A nanobody against the helical surface of an HPt domain

The surface covered by this nanobody consisted of two helical stretches and the C-terminal tail of an HPt domain-containing protein from Aliiroseovarius. It offered leucines, alanines and aromatic side chains, interspersed with acidic groups. All structures and binding effects described here were predicted by computation, and none is an experimental observation.

Target sequence: MTEIANLTYFEDINLDRDQLRALYVRFGPVQADRNLNQSLEDLALWLARLQQAQKSGRHADLHKGVEDLKRIAQRLGMTTLARVARDVAEQCATQDSAALSATLARLSRVGERSLIAVWDLQDMSL

Starting nanobody: EVQLLESGGGEVQPGGSLRLSCAASGFTLGDYIMSWYRQAPGKQREWVSTIFKSGVTFYAESVKGRFTISRDNAKNTLYLQMSSLRAEDTAVYYCAKGDSFGGLSSGGVVTLYWGQGTLVTVKP

A model of the two together, with the target as the first chain:
């Protein structure tokens, strides 16, 4: 029996613990902590930029940021976020503006929840 | 030595406001990601809000629009401004310094530094 912890998530958010463990093996605990914290800070800044662009309706130049966000999500083992970012990149290629807008909203929601899930001790019980 | 001391809790009527403080010592608060958590009786500790080094903030859906996290780096103090309080906000509130994820990778203890907590009681 599995129960999801106290944060309310409307979508399953997955964090690849083996990928995080590999970072600690590769870099050692001090450097891995620094790299992880910097990646979380970068992700938070990207999400804030995306959320602001959605409020203002200005979506220009977000396609490059989506690729950067995807790379960050992949490094952090945020598999759900990486998948959603890939979907957004695909929607950019099709130029369907209604589909792109909906997918960007999903990216923002999943991104925020993925970022916060790292800090929720109940979701990260090891 | 890292120390976090929460204060500002108390009893309040529904719809009321409180401001929680977390005085930090042993480190420079603005160099770290800082969070508020809460734990209601008989429940697991739940995340409330986080402020990043850049000043970007995030909130749990249950408190969004009602709570505001902030910091004063000159006073080395983290704040949680709570408004429109509800009975379900009754909990012990903790601030947390997030600087190590070693426990996540090893299956061991997550290294978060916690204060003692401050009790907020919203009357039914």
């Amino acid at each position: 029996m599995t129960e999801i912890a106290n944060l309310t998530y409307f979508e399953d958010i997955n964090l690849d613990r083996d990928q995080l463990r590999a970072l600690y093996v590769r870099f050692g605990p001090v450097q891995a902590d620094r790299n992880l914290n910097q990646s979380l800070e970068d992700l938070a800044l990207w999400l804030a930029r995306l959320q602001q662009a959605q409020k203002s309706g200005r979506h220009a130049d977000l396609h490059k940021g989506v690729e950067d966000l995807k790379r960050i999500a992949q490094r952090l083992g945020m598999t759900t976020l990486a998948r959603v970012a890939r979907d957004v990149a695909e929607q950019c290629a099709t130029q369907d503006s209604a589909a792109l807008s909906a997918t960007l909203a999903r990216l923002s929601r999943v991104g925020e929840r993925s970022l916060i899930a790292v800090w929720d001790l109940q979701d990260m019980s090891l | 030595e890292v120390q976090l001391l929460e204060s500002g809790g108390g009893e309040v009527q529904p719809g009321g406001s409180l401001r929680l403080s977390c005085a930090a010592s042993g480190f420079t608060l603005g160099d770290y990601i800082m969070s508020w958590y809460r734990q209601a009786p008989g429940k697991q500790r739940e995340w409330v809000s986080t402020i990043f080094k850049s000043g970007v903030t995030f909130y749990a859906e249950s408190v969004k629009g009602r709570f505001t996290i902030s910091r004063d780096n000159a006073k080395n103090t983290l704040y949680l401004q709570m408004s429109s309080l509800r009975a379900e906000d009754t909990a012990v509130y903790y601030c947390a310094k997030g600087d190590s994820f070693g426990g996540l990778s090893s299956g061991g203890v997550v290294t978060l530094y916690w204060g003692q907590g401050t009790l907020v009681t919203v009357k039914p």

Residues are numbered sequentially along each chain, without an antibody numbering scheme. At the outset, binder I33, Y37, F101 and L112 surrounded target W119. In CDR2, F52, V56 and F58 lay across the helices around target A44, while framework K64 formed a salt bridge with target E112. Each variant was made from and compared with the best design so far, called the parent.

The first variant, T to N at position 50 with G to S at position 107, ranked better and became the parent. In CDR2, N50 brushed target W119, whereas threonine had made no steady contact. In CDR3, position 107 lost a faint contact with target R21. Such small differences did not clearly explain the gain.

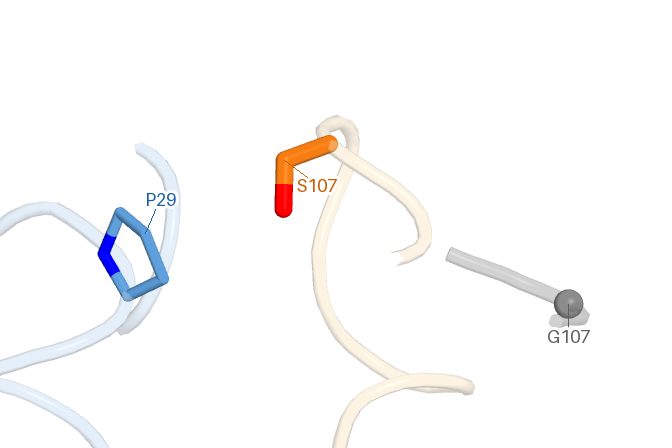
G to S at position 107 near target P29, with the old binder overlaid on the new pose, the old side chain gray, the new orange and the target blue. These views use one predicted model apiece and draw its polar contacts as dashes; some don't hold up in repeat predictions, and the text doesn't count them.

Combining F to Q at position 52, S to D at position 54 and L to G at position 112 gave a far poorer predicted binder, which could not be placed reliably. In the parent, F52 had covered target L40, E41, A44 and L115, S54 had hydrogen-bonded to target E41, and L112 had met target M124. Lost hydrophobic surface and a carboxylate facing E41 were both plausible causes.

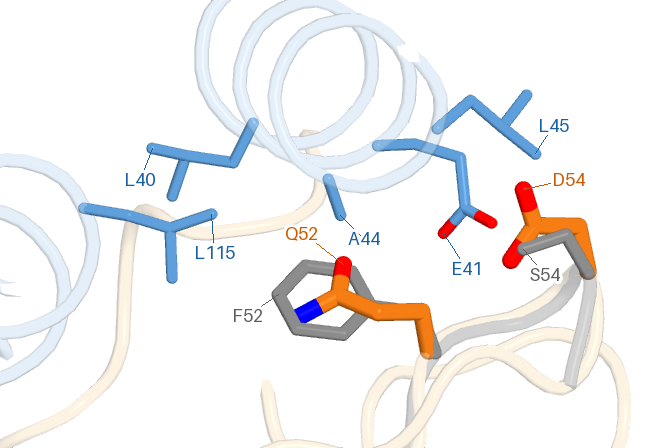
F to Q at position 52 and S to D at position 54, overlaid on the parent pose beside target L40, E41, A44, L45 and L115.

With S to R at position 35, G to R at position 103 and T to P at position 111, the ranking hardly changed, and the parent was kept. Both arginines replaced glancing contacts. In CDR1, R35 lay against target W119 and hydrogen-bonded to Q122. In CDR3, R103 reached target L121 and the D120 backbone, while P111, like the threonine, had no steady partner. Repulsion between R103 and target R17 may have offset the added contacts.

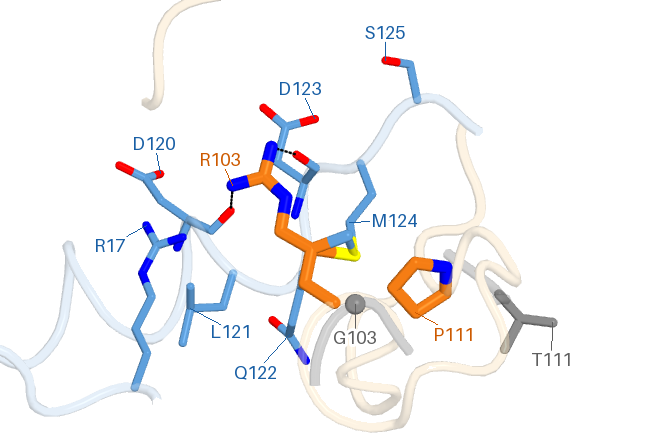
G to R at position 103 and T to P at position 111, with target R17 and D120 through S125.

L to I at position 104 and S to V at position 105 were predicted to be tolerated, but were not carried forward. Binder L104 had touched target L20, R21, Y24 and L121, and isoleucine kept only L121. As the binder moved, V105 rested on target Y24, which serine had only grazed, and its backbone hydrogen-bonded to target R21. Losses and gains apparently balanced.

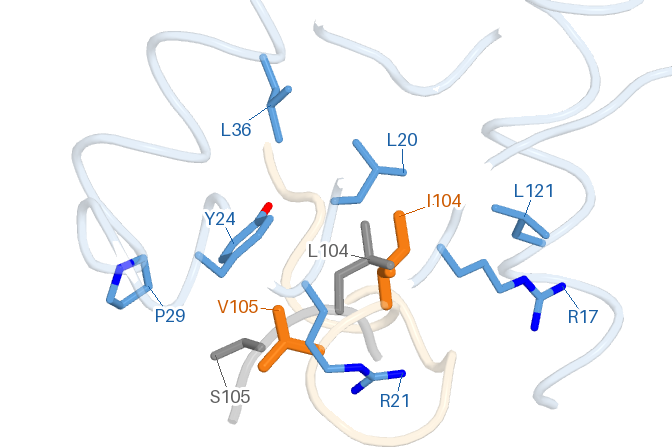
L to I at position 104 and S to V at position 105, with target residues including L20, R21, Y24 and L121.

Three CDR3 mutations, G to R at position 98, S to R at position 100 and G to R at position 108, were predicted to be advantageous and were adopted. Positions 98 and 100 had scarcely reached the target. In the adjusted pose, R98 lay along target W119 and hydrogen-bonded to its backbone, and R100 formed a salt bridge with target D33. Position 108 still had no steady contact. Long cationic side chains probably suited this acidic neighborhood, although none was tested alone.

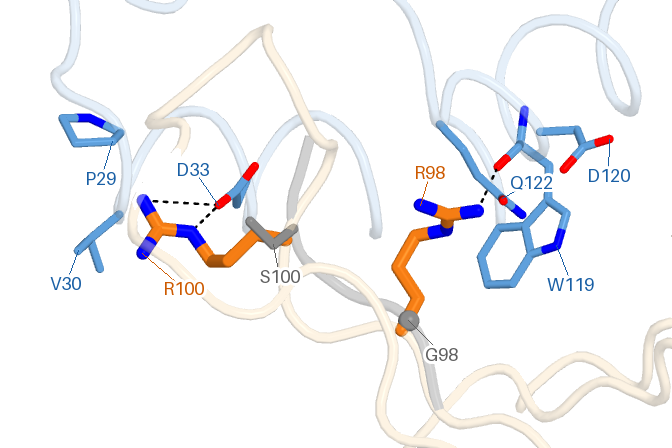
G to R at position 98 and S to R at position 100, with target residues including D33, W119 and D120.

F to Y at position 52 with L to D at position 104 ranked level with the parent, which stayed in place. Tyrosine preserved the ring's contacts with target L40, E41, A44 and L115. Aspartate gave up the leucine's contacts with target L20, Y24 and L121 and only grazed L126, suggesting that those contacts had contributed little.

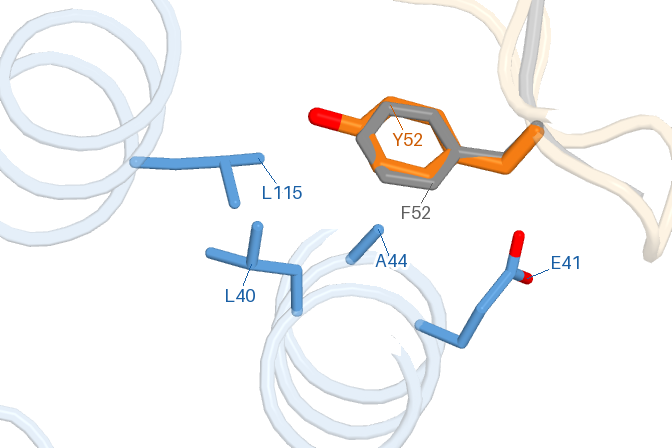
F to Y at position 52 beside target L40, E41, A44 and L115.

A variant bearing F to N at position 58, R to L at position 100 and S to L at position 105 ranked far worse, and its position on the target was uncertain. It lacked the CDR2 ring that had covered target A44, L47, E112 and L115, the charge that had paired with target D33, and the serine beside target Y24. Losing the broad ring contact seemed a likely cause, but the effects could not be separated.

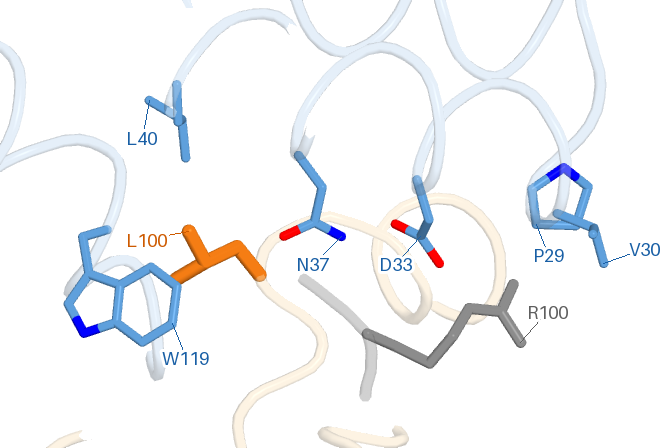
R to L at position 100, overlaid on the parent pose, with target residues including D33, N37 and W119.

V to Y at position 56 and L to I at position 104 were together predicted to be severely damaging. Binder V56 had sat against target A44, L45 and A48, whereas tyrosine left L45 and reached L47 and L115. The binder moved, gaining bonds to target D123 but losing the N50 hydrogen bond to target W119 and the R100 contact with target D33. Binder I104 stayed by target L20 and Y24 and had been tolerated in an earlier setting, so suspicion fell on the bulky tyrosine.

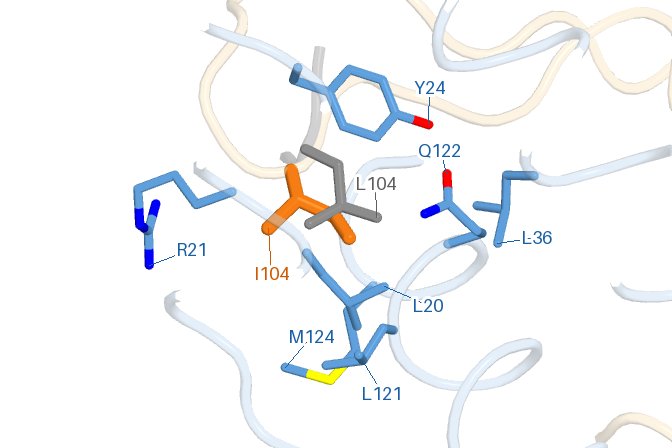
L to I at position 104, with target residues including L20, R21 and Y24.

N to F at position 50 with V to F at position 56 also made a far poorer predicted binder. Binder F50 touched target I116 and W119 but could not supply the asparagine's hydrogen bond to W119. Binder F56 kept target A44 and A48 but lost L45. This again suggested that a ring fitted position 56 poorly, though either mutation could have been responsible.

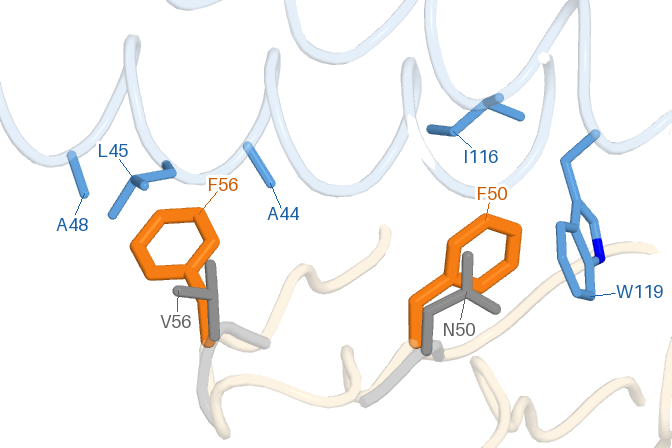
N to F at position 50 and V to F at position 56, with target A44, L45, A48, I116 and W119.

The combination of F to D at position 52, G to R at position 103 and L to I at position 112 ranked far worse and yielded no dependable pose. In the parent, G103 had only skimmed target M124 and L126, and L112 had no steady contact. The likeliest problem lay at position 52, where a carboxylate replaced a ring amid target L40, L115 and the like-charged E41.

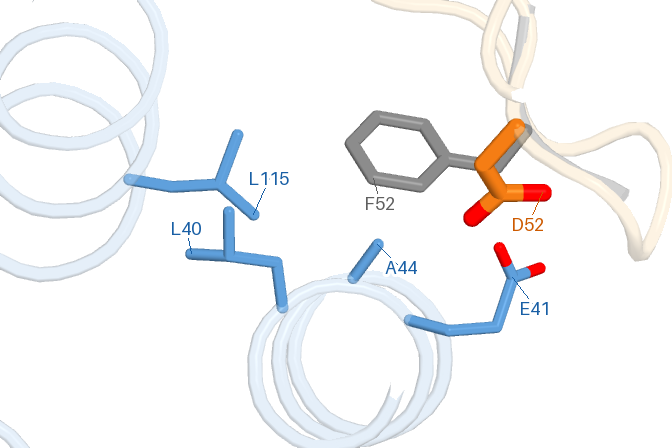
F to D at position 52, overlaid on the parent pose beside target L40, E41, A44 and L115.

I to L at position 33 with R to N at position 100 ranked worse. The CDR1 leucine still met target W119, and N100 still touched target D33, but a neutral amide could not maintain the salt bridge. Binder N50 also lost its hydrogen bond to target W119, leaving more than one possible cause.

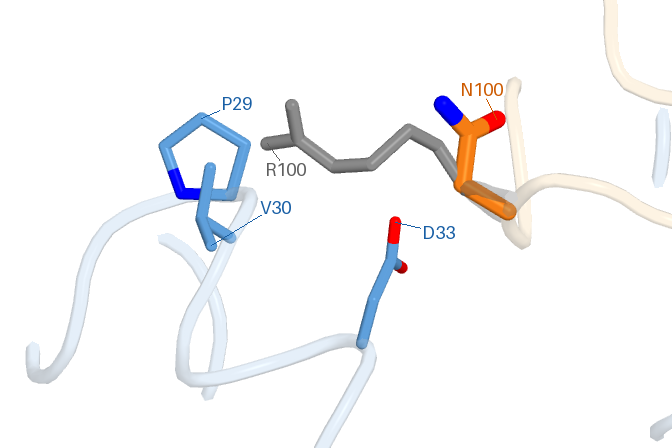
R to N at position 100 beside target P29, V30 and D33.

F to L at position 101 and V to F at position 110 produced a better predicted binder, which became the parent. Binder F101 had contacted target D33, L36, N37, L40 and W119, whereas leucine held no steady contact. Conversely, the previously unengaged position 110 now placed a ring among target Y24, L36, L121, Q122 and M124. In the altered pose, binder L104 left the target and binder S107 paired backbone to backbone with target L126. CDR3 appeared to have exchanged one aromatic anchor for another.

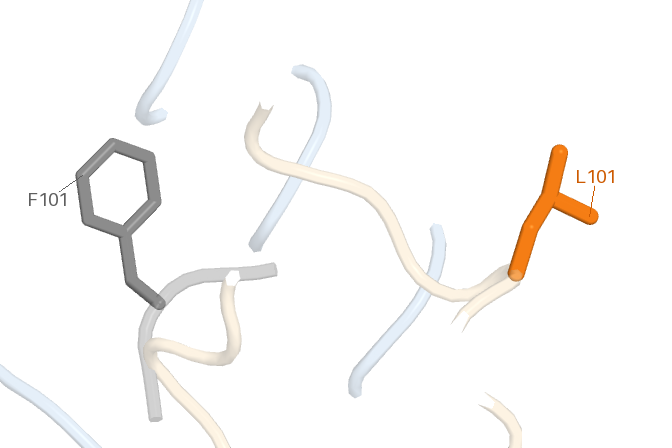
F to L at position 101, with the old binder overlaid on the new pose and no target residue near enough to draw.

S to A at position 35 and S to G at position 106 were predicted to be neutral and were not retained. Position 35 still rested against target W119, and position 106 still grazed target L126. The hydrogen bond from binder N50 to target W119 disappeared without evident cost, so it was probably dispensable here.

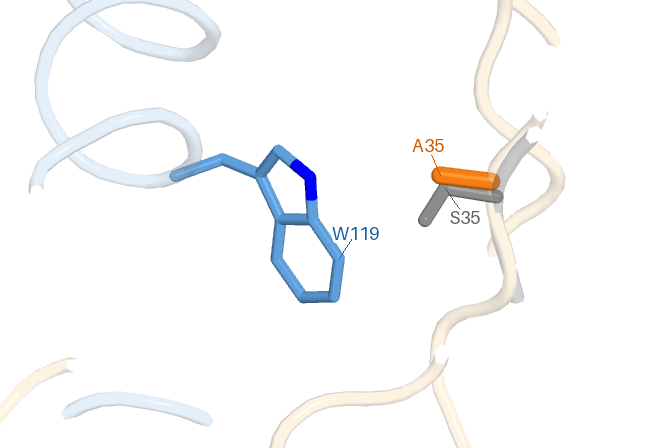
S to A at position 35 beside target W119.

Introducing F to W at position 52 and L to F at position 104 was predicted to be strongly damaging. Tryptophan reached the same target residues as phenylalanine, and F104 gained contacts with target Y24, L36 and M124. However, the binder moved, and its Y37 and N50 both lost hydrogen bonds to target W119. Either larger ring may have pushed the binder out of register.

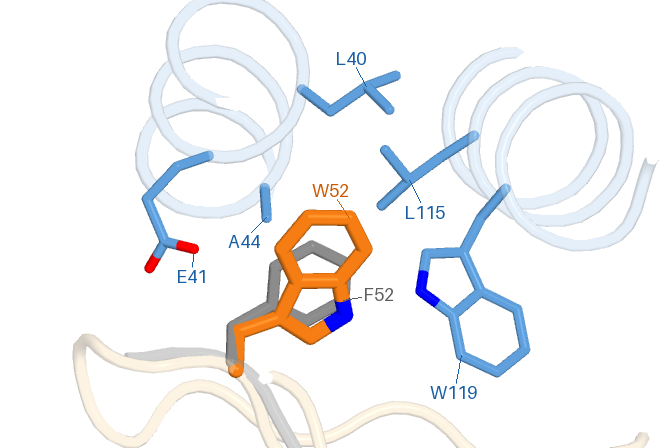
F to W at position 52, with target L40, E41, A44, L115 and W119.

A variant with I to E at position 33, S to N at position 35 and S to P at position 106 ranked far worse. Both new CDR1 side chains hydrogen-bonded to target W119, against which their predecessors had simply rested, and position 106 drifted from target L126 toward R21 and V25. Meanwhile, binder Y37 lost its hydrogen bonds to target W119 and D120, and binder N50 lost its own to W119. The new polar groups seemed to have disrupted an existing network.

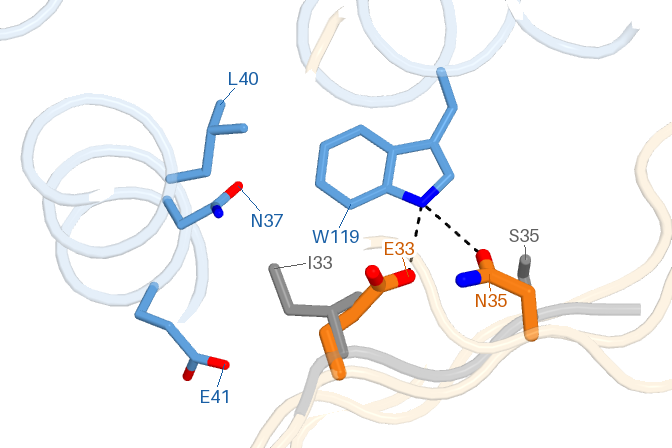
I to E at position 33 and S to N at position 35, with target N37, L40, E41 and W119.

The best design was therefore the twelfth variant, which had accumulated N50, R98, R100, L101, S107, R108 and F110. It ranked far better than the start, and its interface was predicted with confidence.

Final nanobody: EVQLLESGGGEVQPGGSLRLSCAASGFTLGDYIMSWYRQAPGKQREWVSNIFKSGVTFYAESVKGRFTISRDNAKNTLYLQMSSLRAEDTAVYYCAKRDRLGGLSSSRVFTLYWGQGTLVTVKP

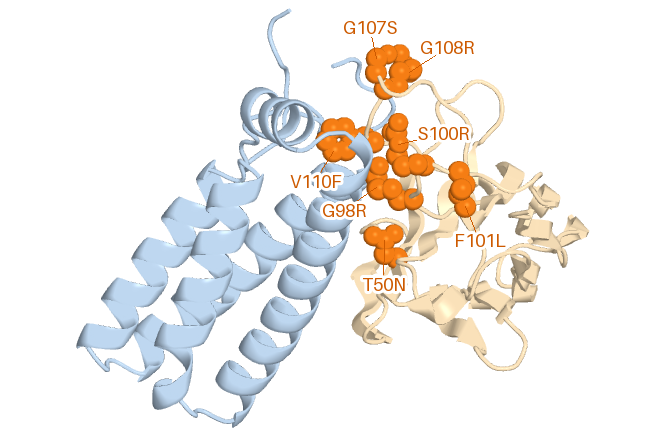
The final complex, with the target pale blue, the binder pale orange and side chains that differ from the start as orange spheres.

The predictions favored a binder that enclosed target W119 with hydrophobic I33 and L112, a small residue at position 35, and hydrogen-bonding Y37, N50 and R98. Across the helices, they favored phenylalanine or tyrosine at binder position 52, compact valine at 56 and phenylalanine at 58, supported by the unvaried W47 and K64 against target I116 and E112. In CDR3, they favored an aromatic anchor at 110, with S107 and V109 bonding to the backbone of the target's tail. Arginine at 100 appeared useful while it faced target D33, although that contact was absent from the final interface.

The changes to avoid, all inferred from combined mutations, were glutamine, aspartate or tryptophan at binder position 52, a ring at 56, loss of the ring at 58, and an acid at 33 paired with an amide at 35. Additional contacts brought no predicted benefit when they came with a disturbed fit around target W119.